Heavy and light chain mutations against a cyanobacterial HPt domain

The surface that the binder covers on its target is mostly helical. A nonpolar strip of L7, L10, Y11, I13, A14, M55 and L56 runs beside a basic group, R44, H47, K50 and R54, with acidic residues D4, E6, D52, E62 and E69 interspersed. The short loops add M1, D4 and G57. The target is an HPt domain-containing protein from Cyanophyceae, the cyanobacteria; such domains typically relay phosphoryl groups in signalling. The binder is an antibody Fv, a heavy and a light variable domain, and each chain is numbered sequentially from its first residue.

Target sequence: MIEDEELRSLYKIAGEEHLQNLEAGLLHLEKDPHDLQRLQEVLREAHTLKGDSRMLGVNDVEALTHQIEHILGQLKEDDTVLQNGMSDRLYQGLDAIRQLVKEAIMALKTR

Starting design, heavy and light chains: VH: EVQLVESGGGLVQPGGSLRLSCAASGFTLSDHYNVWVRQAPGKGLEWVAFILPSPLLTYYADTMKGRFTISRDNSKNTLYLQMNSLRAEDTAVYYCTRAYVDEDEEDVWGQGTLVTVSS VL: DIQMTQSPSSLSASVGDRVTITCSASSSGEFLYWYQQKPGKSPKPWIYRASNLASGVPSRFSGSGSGTDFTLTISSLQPEDFATYYCQHAFFTPLTFGQGTKVEIK

Predicted complex (target, then binder):
Amino acid sequence: MIEDEELRSLYKIAGEEHLQNLEAGLLHLEKDPHDLQRLQEVLREAHTLKGDSRMLGVNDVEALTHQIEHILGQLKEDDTVLQNGMSDRLYQGLDAIRQLVKEAIMALKTR
Amino acid sequence: EVQLVESGGGLVQPGGSLRLSCAASGFTLSDHYNVWVRQAPGKGLEWVAFILPSPLLTYYADTMKGRFTISRDNSKNTLYLQMNSLRAEDTAVYYCTRAYVDEDEEDVWGQGTLVTVSS
Amino acid sequence: DIQMTQSPSSLSASVGDRVTITCSASSSGEFLYWYQQKPGKSPKPWIYRASNLASGVPSRFSGSGSGTDFTLTISSLQPEDFATYYCQHAFFTPLTFGQGTKVEIK
């Protein structure tokens, strides 16, 4: 839970940017799962969002981002990871993260 | 081998400016959050500023806001602290740290760089 | 800002004594860290997440506590243990340190 208003606003900006890049990267990797450079960029975005969330105590975003990072990391050795509905699950995970980021930003108004 | 090395400290007059650098080796700064911590002579530890893996996520202790700026150059794996409008009470050893990223990782501290603000 | 209060500010004890240092936080947190600092040296990580010893820390040290109240205990004080010990609340902003506890050997 982020208590400082200024830090909350910055987390929103950074978090939304990371999520946008993750969504665009996932779309690209569906079409070209062998693009290891793009995979490295996507994994970096996930790692950064996970780290930001951990440091600021947004533990639910951290946990879910960690799961997405782990699944995407398997693509380094298995180009079929995104098949059989996995990419749809990952998009659902990103949507859930977006909602959790929104909730973390809006918390503490009713204290 | 994991290491942080601070530099850029020295003697400066009140109202002056100074930029501290912290070079990291053996790990990637942007994977962690990094903290500047200071210690005035004979006094305790005081956090100054931190920066998270996302460089927009910076935060400052109240007495440093508006005067100090933390930043990171990922291509050089180097952390910076720009200090402006320095005051005598800013005299301290300034430490660069890698803080609390994973449950099993330990903090890393540099050896510190002395900043003296005196007429 | 979270406030961290250490007690005592200083103590003198004999080799072999059991020493207890306390740290109280103004709000609840589970991630409390302890550092050891000797004169002229940078702080060393000592105990992480309240109870886990950092690498190389002798087993005579222990940490305990949860919520707002935490302790660092030295079961049998040794000459190399005289130092200043700091607690710190982590994973929250601000990253506040306690004022320190200086341990001196009689």

Every structure and every outcome here is a computed prediction, and nothing has been measured. Whether any of these designs binds is unknown. Each mutant is compared with the parent, meaning the best design so far. The starting design is the first parent, and the modelling gives it no placement on the target that can be trusted, so its contacts cannot be listed.

The first mutant carries two mutations in CDR-H2 of the heavy chain, P to R at position 53 and L to E at position 56. Together they are predicted to destabilize the complex, and the starting design remains the parent. Neither design has a dependable pose, so no contact explains the loss. Both mutations replace a nonpolar side chain with a charged one, which may be the cost, but the pair cannot be divided.

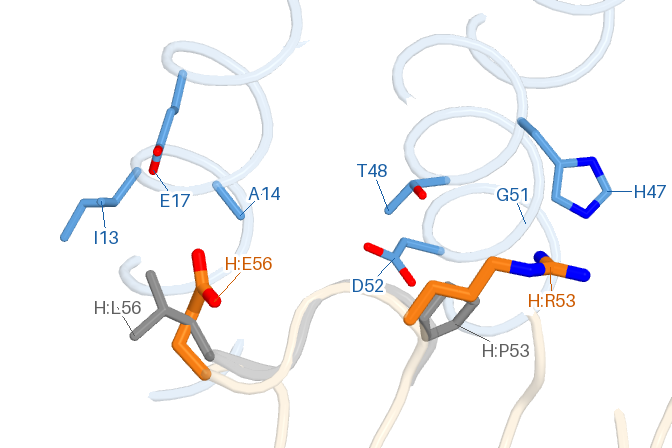
Heavy P53R and L56E, with the old side chains in gray, the new ones in orange and target residues, including H47, T48, G51 and D52, in blue. Each close-up shows one of several predicted models, with close polar atoms joined by dashes; a bond that most other predictions lack is treated as absent in the text.

Next, T becomes I at position 58 of the heavy chain, also in CDR-H2. This mutant is predicted to bind worse, and the parent is unchanged. The pose is again too uncertain to name a partner for either side chain. Isoleucine is bulkier than threonine and has no hydroxyl, and the loss of that polar group may matter.

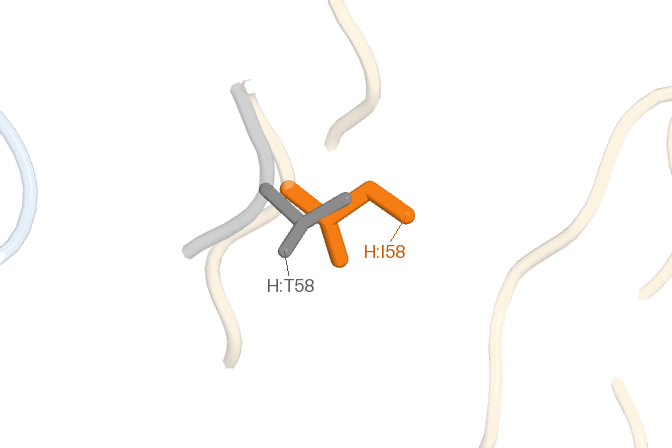
Heavy T58I, with no target residue close enough to be drawn.

The following mutant pairs Y to R at position 33, in CDR-H1, with L to N at position 52, in CDR-H2, both in the heavy chain. The result is a predicted loss, so neither mutation is kept. One change brings in a positive charge and the other turns a nonpolar side chain polar. Without a reliable pose, the contacts cannot say which of them hurts.

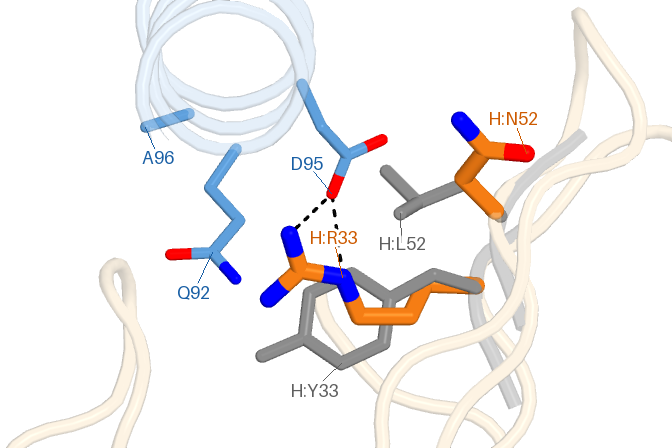
Heavy Y33R and L52N, with the old binder laid onto the new pose near target residues Q92, D95 and A96.

In CDR-H3 of the heavy chain, E changes to F at position 103. The mutant is predicted to bind worse than its parent, which stays in place. The swap trades a negative charge for an aromatic ring. Since the target surface has several basic residues, losing an acid could be unfavorable, though no trusted contact confirms it.

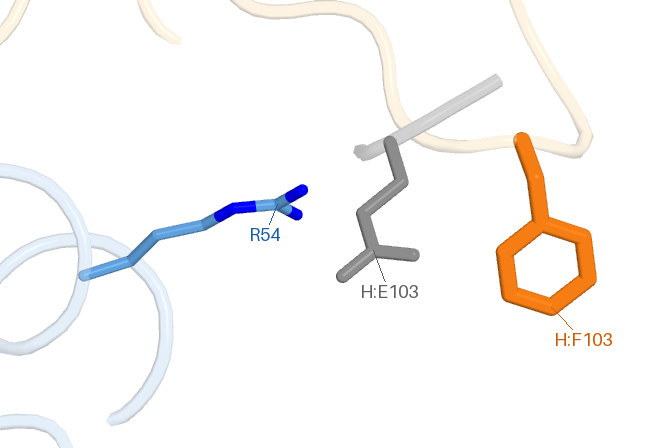
Heavy E103F, with target residue R54 drawn.

The light chain comes next, with T to V at position 93 in CDR-L3. This mutation is predicted to destabilize the complex, and it is dropped. Valine has nearly the size of threonine but lacks its hydroxyl, so polarity is a likelier cause than bulk. The uncertain pose leaves that as an inference.

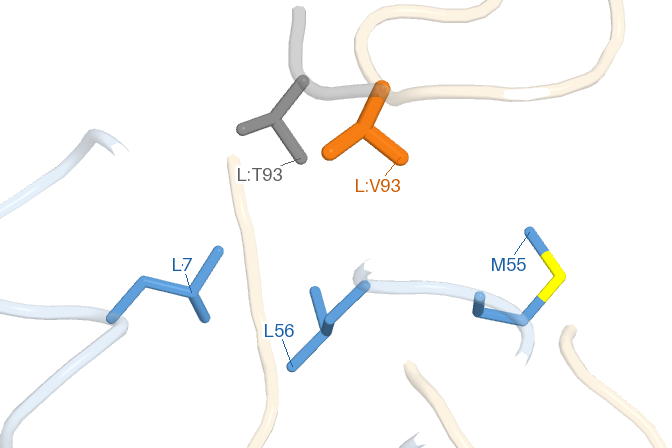
Light T93V, with target residues L7, M55 and L56 drawn.

Back in CDR-H2 of the heavy chain, Y changes to E at position 59. A predicted loss follows, and the parent keeps its tyrosine. An aromatic side chain gives way to a smaller, negatively charged one, and either the missing ring or the added charge could be responsible. The model offers no dependable contacts with which to choose.

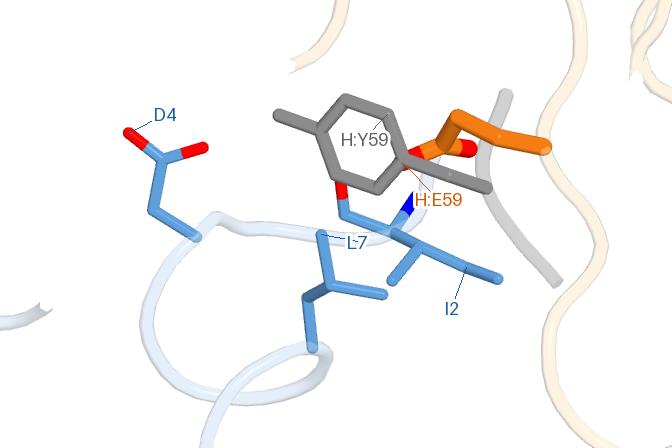
Heavy Y59E, with target residues I2, D4 and L7 drawn.

Position 58 of the heavy chain returns, this time with T to A. The mutant is predicted to bind worse, and the mutation is not carried forward. Alanine is smaller than threonine, whereas the isoleucine tried earlier is larger, so size alone does not account for both losses. What the two replacements share is the missing hydroxyl. No contact with the target can be assigned to it.

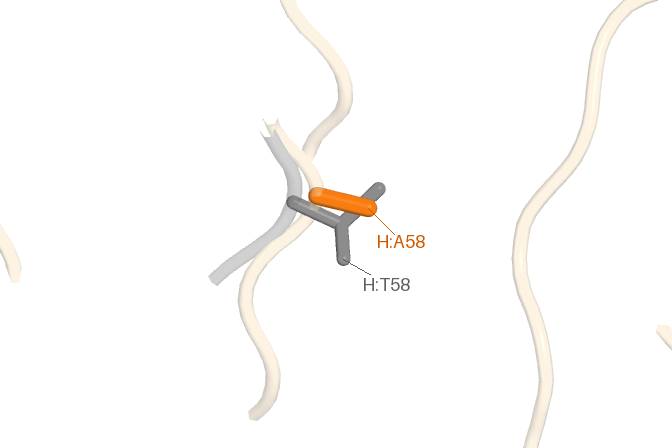
Heavy T58A, with no target residue close enough to be drawn.

In CDR-L1 of the light chain, F changes to R at position 31. This single mutation brings a large predicted gain, and the mutant becomes the new parent. It also has a pose that can be read, unlike the design before it. Yet the one contact seen for R31 is a positive charge close to the target's R54, which should repel rather than attract. The contacts therefore do not explain the gain.

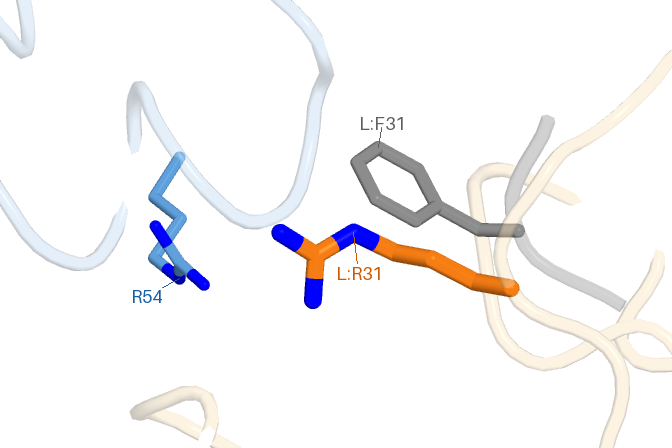
Light F31R, with target residue R54 drawn.

At position 53 of the heavy chain, in CDR-H2, P now becomes I. The mutant is predicted to bind better and replaces the parent. The old proline rests against T48 and G51 of the target. Isoleucine keeps both contacts, reaches H47 as well, and its backbone hydrogen-bonds to D52. Nearby, the backbone of heavy S30 gains a hydrogen bond to R44. A larger nonpolar side chain with more to touch plausibly accounts for the improvement.

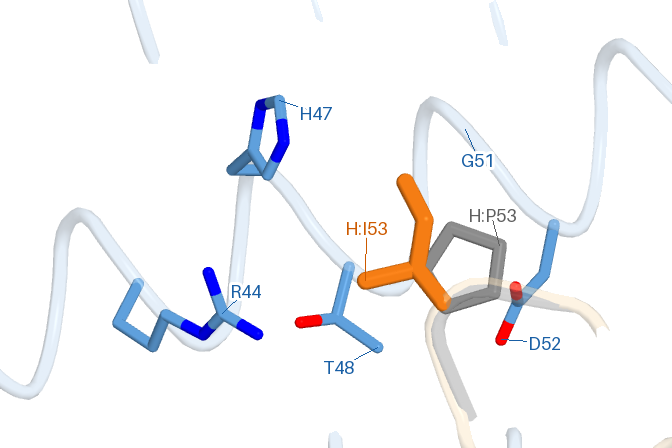
Heavy P53I, with target residues R44, H47, T48, G51 and D52 drawn.

Two light chain mutations come together here: E to D at position 30, in CDR-L1, and F to V at position 91, in CDR-L3. The predicted binding is essentially unchanged, and the parent stays as it is. Residue 30 has no lasting contact with the target in either form. F91 only grazes M55, and V91 loses even that. With so little contact at stake, a flat result is unsurprising.

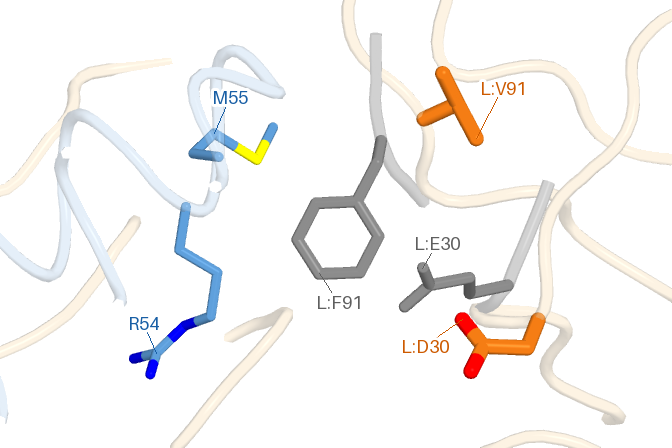
Light E30D and F91V, with target residues R54 and M55 drawn.

The next mutation is L to H at position 57 of the heavy chain, in CDR-H2. It is predicted to destabilize the complex strongly, and the parent keeps its leucine. That leucine lies against L10, Y11, A14, D52 and L56 of the target, while the histidine touches only L10, I13 and A14. Heavy L56 also loses L10 and I13, and heavy Y59 trades D4 for E6. New contacts, including a salt bridge from heavy K65 to E6 and heavy L52 against L10, do not make up for this. A polar ring probably suits this largely nonpolar pocket poorly.

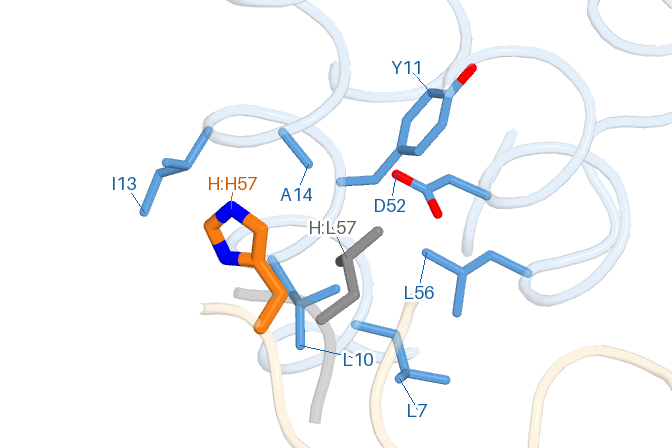
Heavy L57H, with target residues L7, L10, Y11, I13, A14, D52 and L56 drawn.

The same heavy position 57 now goes from L to I, together with T to S at position 93 of the light chain. The pair is predicted to stabilize the complex, and both mutations enter the new parent. I57 still covers L10, Y11, A14 and D52, giving up only the target's L56. Light S93 loses the contact that T93 made with L7. Elsewhere, heavy Y59 adds E6, and light F92 forms a backbone-to-backbone hydrogen bond with M55. Keeping a nonpolar side chain at 57 fits its surroundings, but the gain belongs to the pair.

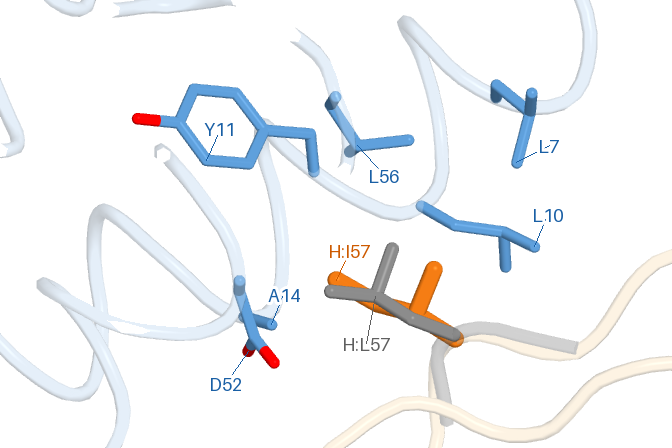
Heavy L57I, with target residues L7, L10, Y11, A14, D52 and L56 drawn.

Two more CDR-H2 mutations follow in the heavy chain, L to F at position 52 and L to P at position 56. They bring a large predicted loss, and the parent is retained. L52 sits against D52, M55 and L56 of the target; F52 keeps only D52 and picks up L10. Heavy L56 covers L10 and I13, whereas P56 has no steady contact. Heavy Y33 gains hydrogen bonds to D52 and to its backbone, but the backbone hydrogen bonds from heavy S30 to R44 and heavy D31 to H47 vanish, as does the contact of heavy I53 with H47. Lost nonpolar contact is the likely cost, with neither mutation singled out.

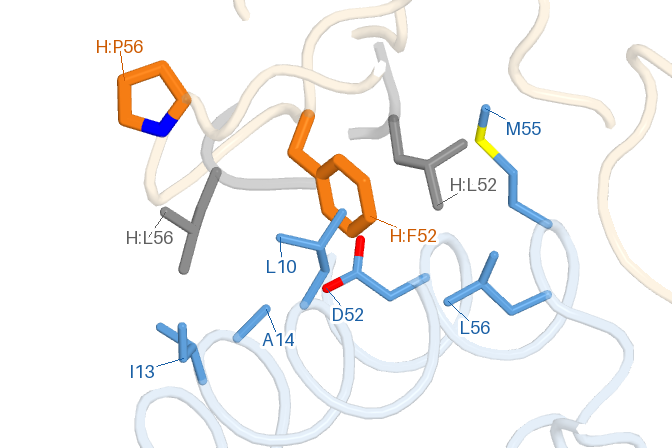
Heavy L52F and L56P, with target residues L10, I13, A14, D52, M55 and L56 drawn.

The heavy chain then takes S to G at position 30, in CDR-H1, and F to Y at position 50, in CDR-H2. Predicted binding is about level with the parent, which is kept. G30 loses the backbone hydrogen bond to R44, and the side chain at 50 shifts from L7 to M55. Heavy Y33 gains a hydrogen bond to the backbone of G51, while light F92 loses both L7 and its backbone bond with M55. These gains and losses may roughly cancel.

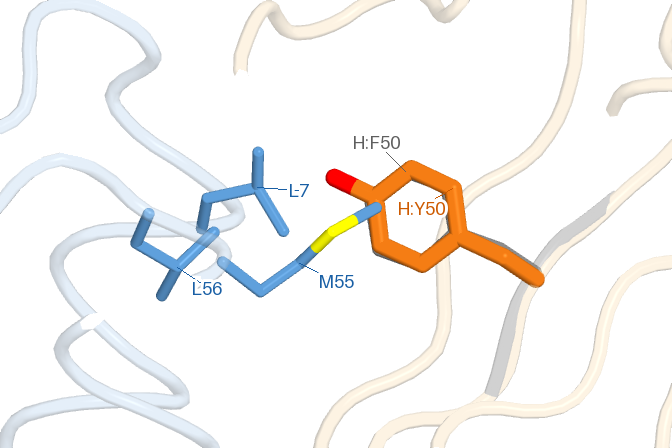
Heavy F50Y, with target residues L7, M55 and L56 drawn.

Another pair spans both chains: Y to N at position 33 of the heavy chain, in CDR-H1, and R to N at position 31 of the light chain, in CDR-L1. The mutant is predicted to bind better, and it becomes the parent. Heavy N33 still lies against M55 and adds a hydrogen bond to the backbone of G51. Light N31 no longer places a positive charge by R54 and just brushes N59. Heavy F50 gains L56, while light F92 loses L7 and its backbone bond with M55. The small polar side chain at heavy 33 may help by adding a bond without losing M55, but the two mutations are not separated.

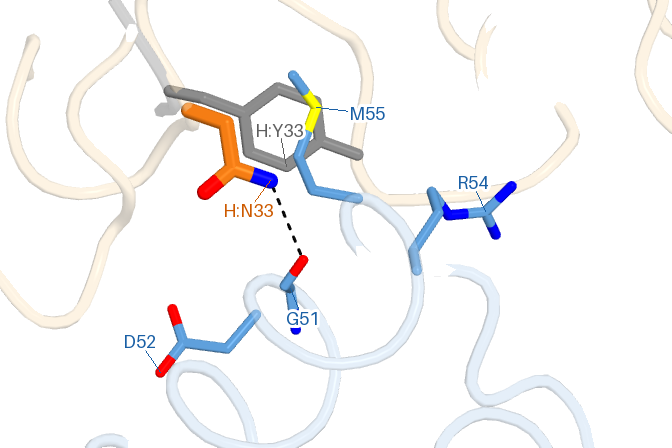
Heavy Y33N, with target residues G51, D52, R54 and M55 drawn.

This mutant is the best design overall, with a large predicted gain over the start and an interface modelled with confidence. It differs from the start by Y33N, P53I and L57I in the heavy chain and by F31N and T93S in the light chain.

Final design, heavy and light chains: VH: EVQLVESGGGLVQPGGSLRLSCAASGFTLSDHNNVWVRQAPGKGLEWVAFILISPLITYYADTMKGRFTISRDNSKNTLYLQMNSLRAEDTAVYYCTRAYVDEDEEDVWGQGTLVTVSS VL: DIQMTQSPSSLSASVGDRVTITCSASSSGENLYWYQQKPGKSPKPWIYRASNLASGVPSRFSGSGSGTDFTLTISSLQPEDFATYYCQHAFFSPLTFGQGTKVEIK

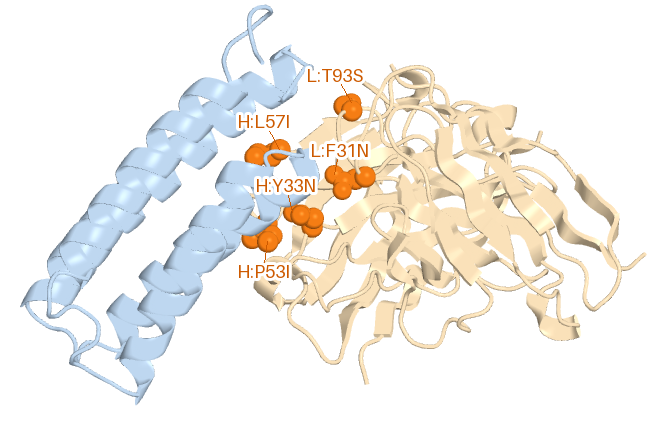
The whole final complex, with the target in pale blue, the binder in pale orange and the side chains that differ from the start as orange spheres.

What the predictions favor on this target is, above all, a nonpolar CDR-H2 in the heavy chain. Position 57 wants leucine or isoleucine against L10, Y11 and A14; histidine there is costly. Position 53 does better with isoleucine than proline, over H47, T48 and G51. Leucines at 52 and 56 look worth keeping, since every mutant that changes them loses, though always alongside a second mutation. At 58, threonine is favored over both alanine and isoleucine. At 59, tyrosine is favored over glutamate, which fits its place beside the acidic D4 and E6.

Around this core, polar and charged groups meet the target's edges. Heavy D31 pairs with R44 and heavy D102 with K50, so acids suit the basic patch, although neither was mutated. Replacing the acid at heavy 103 is disfavored. Asparagine at heavy 33 looks suitable, with the doubt that it arrived alongside light N31. At light 31, arginine is favored over phenylalanine and asparagine appears in the best design, but the contacts do not show why. At light 93, valine is disfavored, while serine is accepted within a winning pair.

The things to avoid are polar or charged side chains facing the nonpolar strip, and proline at heavy 56, with the caution that it was tried only with F52. Light 30 and 91, and heavy 30 and 50, seem more forgiving, but each was tested only in a pair, where opposite effects could hide.